# Tuning a minibinder against a flavodoxin-like protein

The target is a flavodoxin-like domain-containing protein from Methanosphaera.

Target sequence: MMDLVVYYSRTENTKKVAECIKDELEADILEVKDKKNRSGPIQFLIGGFDALRGNDTTISYDAVDLKQYDTVYIGTPVWASRPAPAIVKFINENDFAGVNCVTFATMGGSGGEATTNVMNYAIISQGGSVDRSFSIAIKNDSDIEALTKEALENQ

Starting binder sequence: MEKIKLTKEEKEILIKVAEIILAALDEDDMTEEEYKELKKLIKENPDDFGELDEEDFKEFIEFYKEIQ

The two are predicted to dock like this:
């Protein structure tokens, strides 16, 4: 059986980490898209508010059977020390019984552990298990591939 | 949807909520340029909150009341 990487990304940082995981593990990859507009300054401010309050959103993604994978990696950017609403919605609308997960977050400086804890709780509430979690701090000059490889190796 | 007409008091509340949210988003999934743009919009162009739909507006006001 193969691994899967599921992610939501706004500014491409989480996407780049997810693509590195895909390549390192030869995994399948699945993008979760938020149907609510998160582009633009006011729309992102509302996105931060939604994440802070745990507000719902509408999402789209290609059909998937999570139970056929050995490990499902699930990734989010950090928004106000919480996962993006699209990832919370993905977790809450899927059955995770028998699904083994690794959660990850991308951040500017902090909030990654608090964010993955929220994801982990949601996954467990849907019947899943979480082996580990990690966070990657990404700045403009970061080597995302190198940081991702380190995170995967330091399991 | 219709543009929301806001009283002076309502605009002040939205600015306060926006500043709280922006502070919580500091160093998150936001570029330095986006951070500067948001600070500028909050301080100089409160009428640009007209992109806020009625549901989001009501939630901002309710949040403000909760933190009083």
């Amino acid at each position: 059986m193969m691994d899967l990487v599921v992610y939501y990304s706004r500014t491409e940082n989480t996407k780049k980490v997810a693509e590195c995981i895909k390549d390192e593990l030869e995994a399948d990859i699945l993008e979760v898209k938020d149907k609510k507009n998160r582009s633009g300054p006011i729309q992102f401010l509302i996105g931060g508010f939604d994440a802070l309050r745990g507000n719902d959103t509408t999402i789209s993604y290609d059909a998937v059977d999570l139970k056929q994978y050995d490990t499902v990696y699930i990734g989010t950017p950090v928004w106000a020390s919480r996962p993006a609403p699209a990832i919370v919605k993905f977790i809450n609308e899927n059955d995770f019984a028998g699904v083994n997960c690794v959660t990850f977050a991308t951040m500017g400086g902090s909030g990654g552990e608090a964010t993955t804890n929220v994801m982990n709780y949601a996954i467990i509430s849907q019947g899943g298990s979480v082996d580990r979690s990690f966070s990657i701090a990404i700045k403009n000059d970061s080597d995302i591939e190198a940081l991702t490889k380190e995170a995967l190796e330091n399991q | 949807m219709e543009k929301i007409k806001l009283t002076k008091e309502e605009k002040e509340i939205l600015i306060k909520v926006a500043e709280i949210i922006l502070a919580a988003l500091d160093e998150d999934d936001m570029t330095e340029e986006e951070y500067k743009e948001l600070k500028k919009l909050i301080k100089e162009n409160p009428d640009d909150f007209g992109e806020l739909d009625e549901e989001d507006f009501k939630e901002f006001i309710e949040f403000y009341k909760e933190i009083q």

All structures and binding outcomes here are computed predictions, not measurements.

## 1. Asp28 to Glu

Swapping binder Asp28 to Glu is predicted to impair binding. The loop aspartate rests against target Val78 and Trp79 and hydrogen-bonds to the Ala80 backbone. Glutamate keeps the charge and that bond but loses Trp79, suggesting that a longer side chain fits less well.

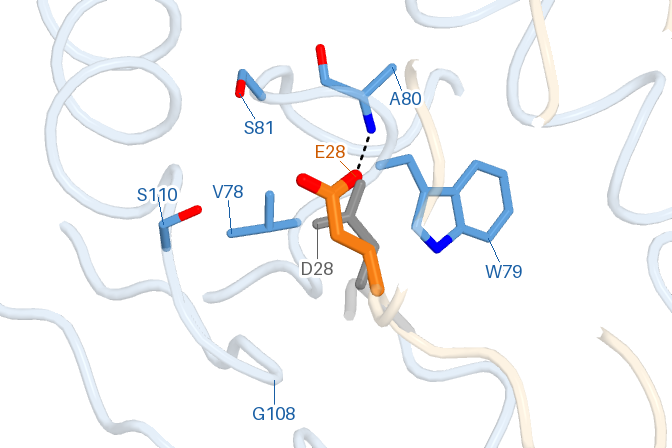
Binder Asp28 (gray) to Glu (orange), with target residues including Val78, Trp79 and Ala80 in blue. Throughout, dashed lines are the polar contacts of just the one model drawn; a bond that most other predictions lack is treated as absent in the text.

## 2. Asp28 to Leu, Glu34 to Gln, Asp56 to Ser, Phe63 to Tyr

Together, these swaps are predicted to impair binding severely. They remove the acidic groups that bond to the target's Ala80 backbone, Arg10 and Lys36, and add a hydroxyl to the ring lying against target Phe49 and Arg53. The candidate cannot be placed reliably on the target, and no single swap can be blamed.

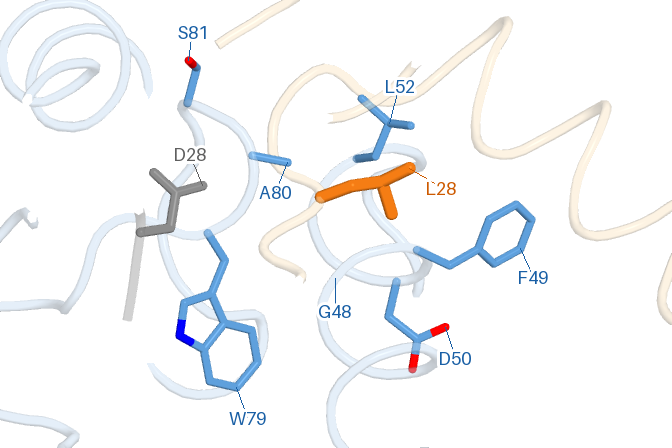
Asp28 to Leu, overlaid on the parent's pose, near target Trp79, Ala80 and Ser81.

## 3. Asp29 to Phe

Changing the binder's loop residue Asp29 to Phe impairs predicted binding. The ring finds target Phe44, Gly47 and Gly48, and the backbone still bonds to Arg10, but the aspartate's hydrogen bonds to target Thr11 and Trp79 disappear. Nonpolar contact seems a poor substitute for them.

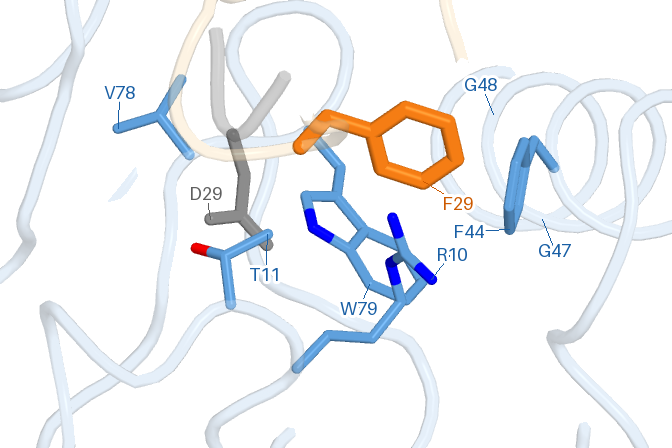
Asp29 to Phe among target Arg10, Thr11, Phe44 and Trp79.

## 4. Leu25 to Trp

In the binder's first helix, Leu25 to Trp is predicted to impair binding sharply. Tryptophan retains leucine's contacts with target Phe44, Gly48 and Trp79 but loses Leu45, while binder Asp28 loses its bond to target Ala80. The bulky ring may displace the neighboring loop.

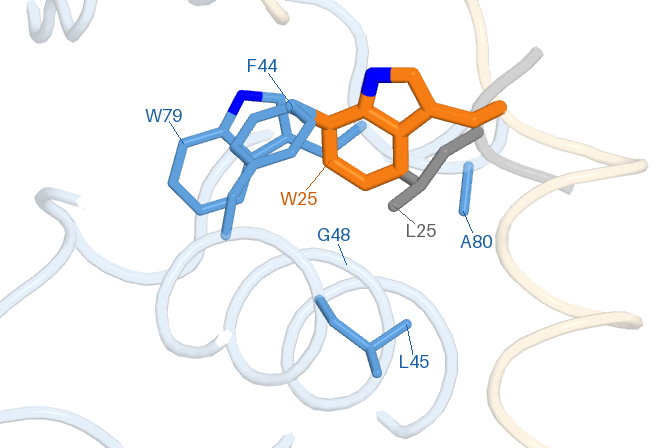
Leu25 to Trp beside target Phe44, Leu45, Gly48 and Trp79.

## 5. Glu34 to Tyr

Predicted binding is greatly impaired by Glu34 to Tyr, in the binder's second helix. Glutamate forms a salt bridge with target Arg10, whereas tyrosine finds no lasting partner. Losing the charge pair is the likely cost.

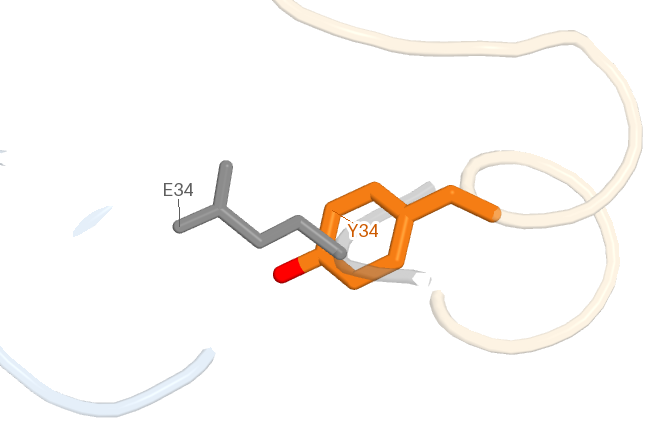
Glu34 to Tyr, with the parent overlaid on the new pose and no target residue near enough to draw.

## 6. Glu34 to Leu

Glu34 to Leu is also predicted to impair binding heavily. Unlike tyrosine, leucine does settle against the target, at Pro41 and Phe44, but it cannot pair with Arg10. Similar results from such different replacements point to the negative charge as the feature that matters.

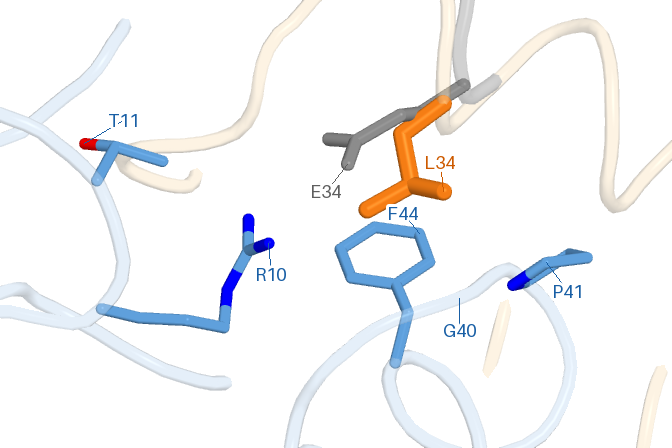
Glu34 to Leu near target Arg10, Pro41 and Phe44.

## 7. Asp28 to Ser

Asp28 to Ser is predicted to improve binding. Serine gives up the packing against target Val78 and Trp79, keeps the Ala80 bond and adds a backbone hydrogen bond with Gly108. Next door, binder Glu27 gains contact with target Gly109 and Ser110. A small polar residue may let these loops lie closer together. This candidate becomes the parent sequence, the base for further swaps.

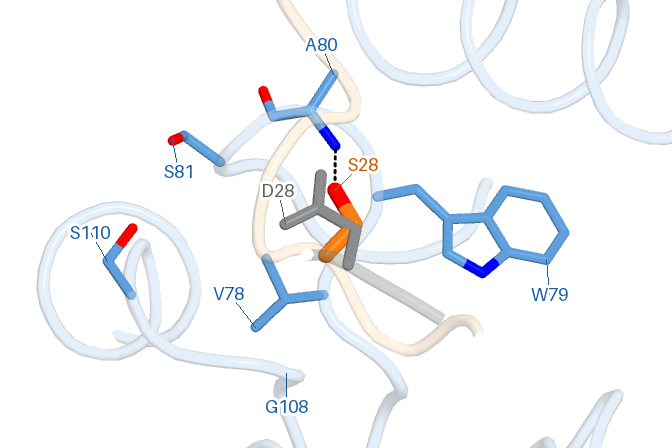
Asp28 to Ser with target Val78, Trp79, Ala80 and Gly108.

## 8. Ile21 to Trp, Glu27 to Asn, Ser28 to Leu, Leu52 to Trp

This combination is expected to impair binding drastically. In the parent sequence, Ile21 and Leu52 meet the target helix spanning Leu45 to Phe49, while Glu27 and Ser28 bond to the target's Gly108 loop. Oversized side chains could disturb both areas, but the candidate yields no dependable bound structure to check this against.

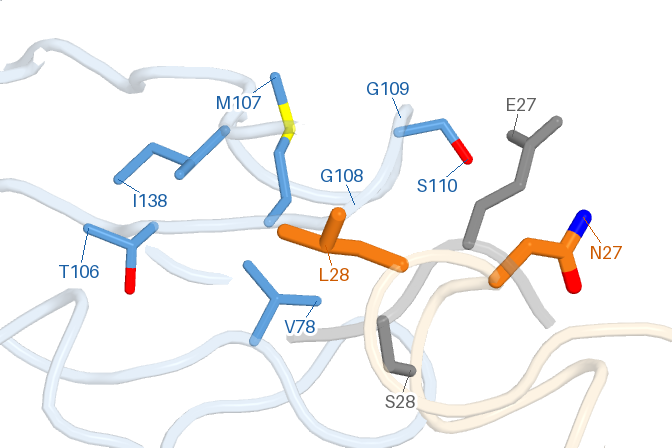
Glu27 to Asn and Ser28 to Leu, overlaid on the parent's pose, near target Gly108, Gly109 and Ser110.

## 9. Phe60 to Ser

On its own, Phe60 to Ser is predicted to impair binding severely. The phenylalanine, in the binder's fourth helix, leans on target Phe49, and with serine the binder's placement becomes uncertain. A large nonpolar side chain probably supports this contact, the binder's own fold, or both.

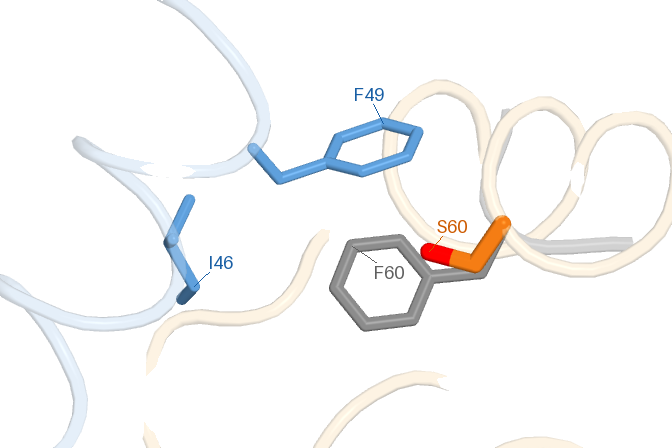
Phe60 to Ser beside target Ile46 and Phe49.

## 10. Met30 to Tyr

Met30 to Tyr leaves predicted binding about the same. Either side chain reaches from the binder's loop to target Phe44, so the ring appears to add little that methionine does not supply. The parent sequence keeps Met30.

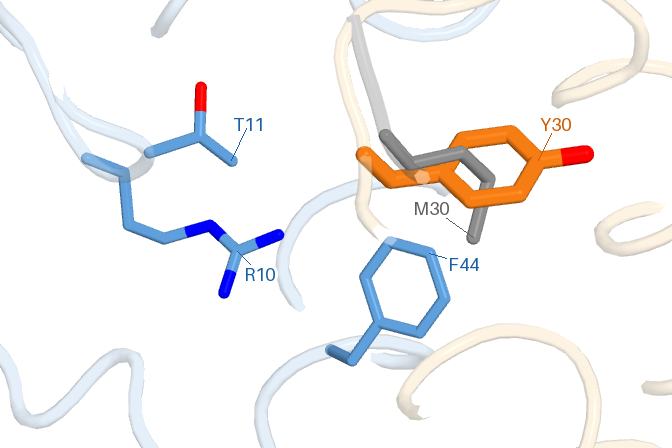
Met30 to Tyr near target Arg10, Thr11 and Phe44.

## 11. Leu41 to Met

Little change in binding is predicted for Leu41 to Met, in the binder's second helix. Both residues touch target Pro41 and Ile42, as suits nonpolar side chains of similar size. The swap is not kept.

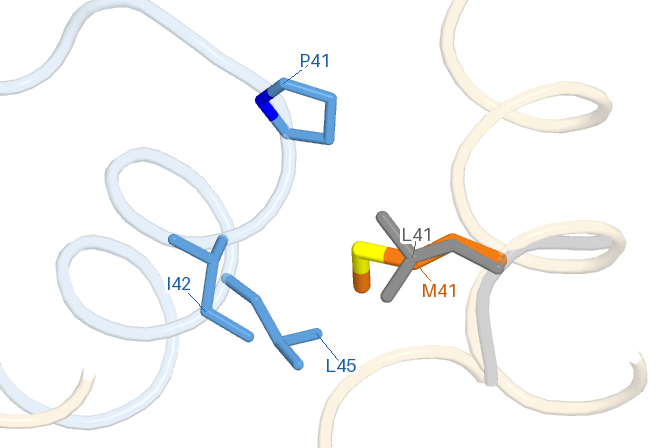
Leu41 to Met with target Pro41, Ile42 and Leu45.

## 12. Leu38 to Ile

In the same helix, Leu38 to Ile is predicted to improve binding. Both isomers contact target Pro41, so the local contacts do not explain the gain. Elsewhere, binder Ala18 now meets target Leu45, and binder Glu51 replaces binder Phe49 against target Ile42, hinting at subtle repacking. Ile38 joins Ser28 in the parent sequence.

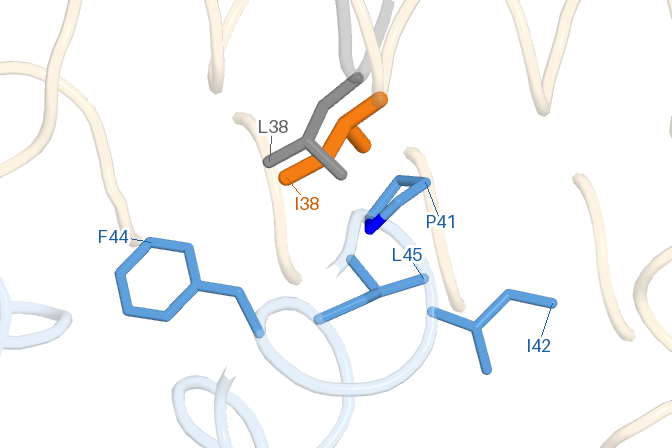
Leu38 to Ile near target Pro41, Ile42, Phe44 and Leu45.

## 13. Ile21 to Val, Glu27 to Gly, Leu41 to Ile, Glu51 to Leu

This candidate is predicted to leave binding essentially unchanged. Binder Val21 still meets target Leu45, Gly48 and Phe49, and Gly27 preserves the backbone bonds to target Gly108 through Ser110. Binder residue 41 shifts from target Ile42 to Pro41, while Leu51 only grazes that isoleucine. The swaps may be individually neutral or may offset one another, and none is carried forward from this candidate.

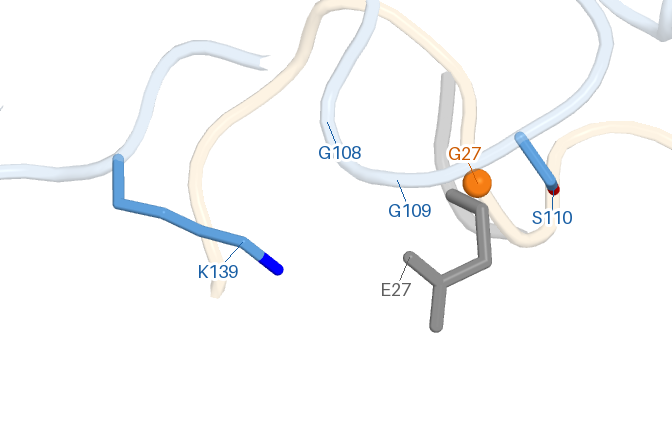
Glu27 to Gly beside target Gly108, Gly109, Ser110 and Lys139.

## 14. Asp26 to Lys

Reversing a charge in the binder's loop with Asp26 to Lys is predicted to impair binding. Aspartate only brushes target Ser110, and lysine has no stable partner, so direct contacts explain little. The effect may be indirect, as binder Ala18 and Glu51 lose touch with target Leu45 and Ile42.

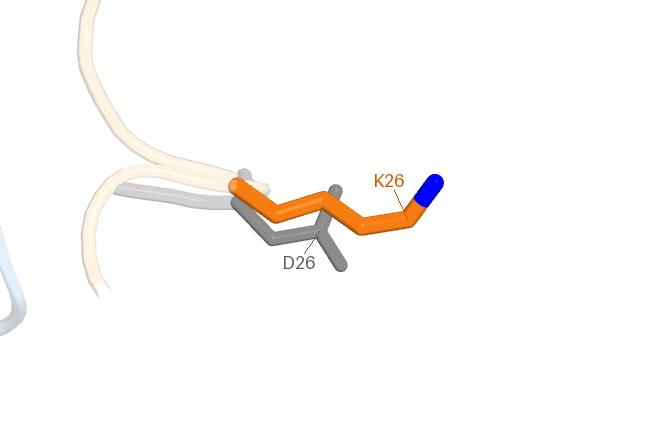
Asp26 to Lys, with no target residue near enough to draw.

## 15. Leu25 to Tyr, Ile38 to Phe, Glu59 to Pro, Glu66 to Gln

These swaps strongly impair modelled binding, and no trustworthy bound arrangement emerges. Larger rings replace the side chains facing target Phe44, Trp79 and Pro41, proline enters the binder's fourth helix, and the charge that pairs with target Arg53 is removed. Crowding, helix distortion and the missing salt bridge could each contribute.

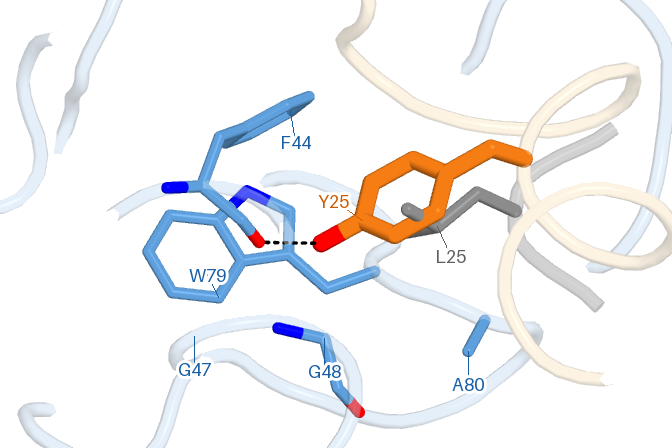
Leu25 to Tyr near target Phe44, Gly48, Trp79 and Ala80.

## 16. Ala24 to Gly, Ser28 to Asp, Ile38 to Leu, Phe60 to Leu

A large impairment of binding is predicted for this set, which undoes both retained swaps. Binder Leu60 still reaches target Ile46 and Phe49, and Asp28 regains target Val78 and Trp79. However, binder Ile21 and Leu25 lose target Gly48, and Leu25 also loses Trp79. Gly24, which like alanine hardly meets the target, might loosen the first helix, though its effect is not isolated.

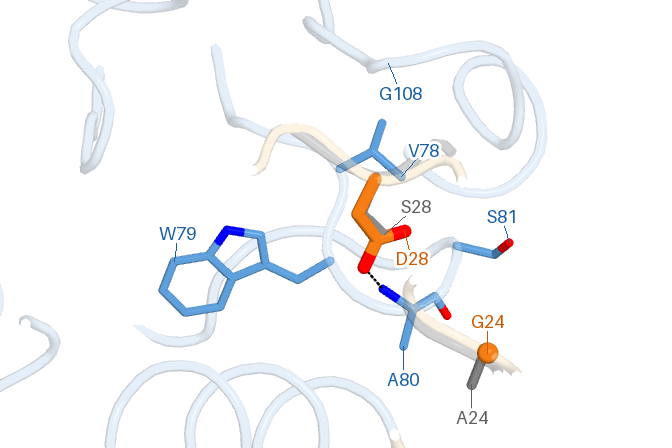
Ser28 to Asp and Ala24 to Gly with target Val78, Trp79, Ala80 and Gly108.

## 17. Ala18 to Gly

Trimming Ala18 to Gly is predicted to impair binding. Alanine's methyl group sits against target Leu45, which glycine scarcely reaches. The cost may come from that lost contact or from added flexibility in the binder's first helix.

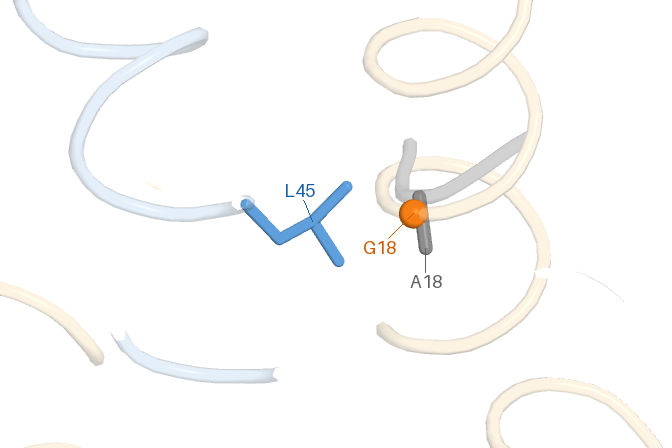
Ala18 to Gly beside target Leu45.

## 18. Glu27 to Gly, Asp48 to Glu, Glu59 to Lys, Phe60 to Met

Together, these swaps are predicted to improve binding, and all enter the parent sequence. Binder Gly27 keeps the backbone bonds to target Gly108 through Ser110, Glu48 remains at the fringe of target Ile42, and Met60 takes over the packing against target Ile46 and Phe49. Binder Lys59 stays against target Phe49 and gives up a hydrogen bond to Asn55, but no longer puts a negative charge beside target Asp50. Relief of that repulsion is a plausible explanation, although no candidate tests it alone.

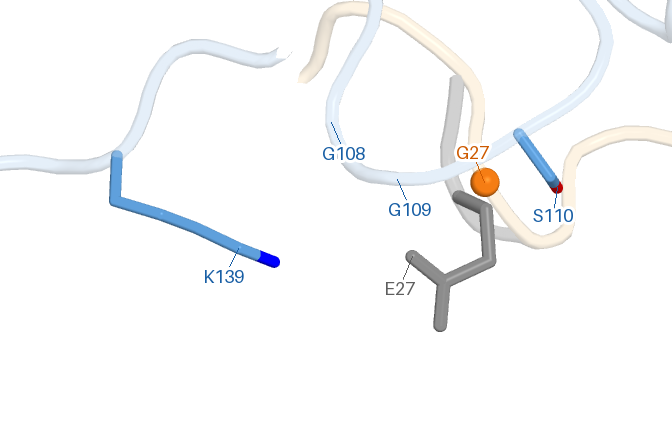
Glu27 to Gly near target Gly108, Gly109, Ser110 and Lys139.

## The resulting design

Candidate 18 is the best overall, carrying Glu27 to Gly, Asp28 to Ser, Leu38 to Ile, Asp48 to Glu, Glu59 to Lys and Phe60 to Met. Its predicted binding is far better than that of the starting design, and its interface is modelled with confidence.

Final binder sequence: MEKIKLTKEEKEILIKVAEIILAALDGSDMTEEEYKEIKKLIKENPDEFGELDEEDFKKMIEFYKEIQ

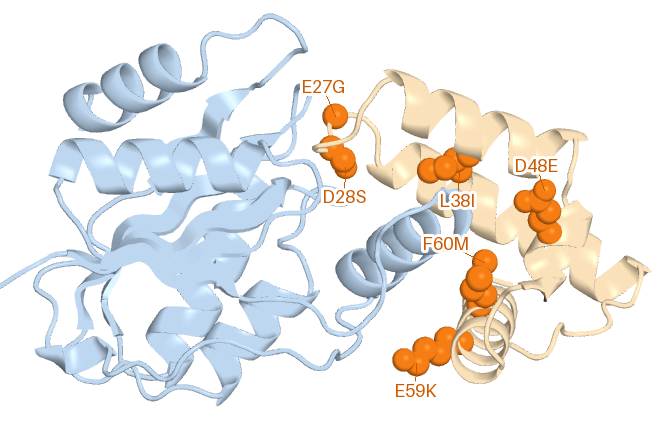
The final complex, with the target in pale blue, the binder in pale orange and side chains that differ from the start as orange spheres.

## What this target wants from a binder

The predictions favor nonpolar side chains of well-matched size along the target's helical surface from Pro41 to Phe49. On the binder, that means Ala18, Ile21, Leu25 and Ile38, with a sizable hydrophobic residue such as Met or Phe at position 60. Position 30 accepts Met or Tyr, and position 41 accepts Leu or Met.

In the binder's loop, they favor small residues and hydrogen bonds. Position 27 holds target Gly108 through Ser110 by its backbone, so glycine suffices, while Ser28 links target Ala80 and Gly108. Binder Asp29 supplies a polar anchor, bonding in the final model to target Thr11, Asn13 and Thr106.

Among the charges, binder Glu34 opposite target Arg10 has the clearest support. Binder Asp56 and Glu66 pair with target Lys36 and Arg53, and binder Lys59 avoids repelling target Asp50, but none of these positions is tested alone.

The predictions argue against tryptophan at binder position 25, lysine at 26, an acid at 28, phenylalanine at 29 and losing the charge at 34. They also disfavor stripping away nonpolar contact with glycine at 18 or serine at 60.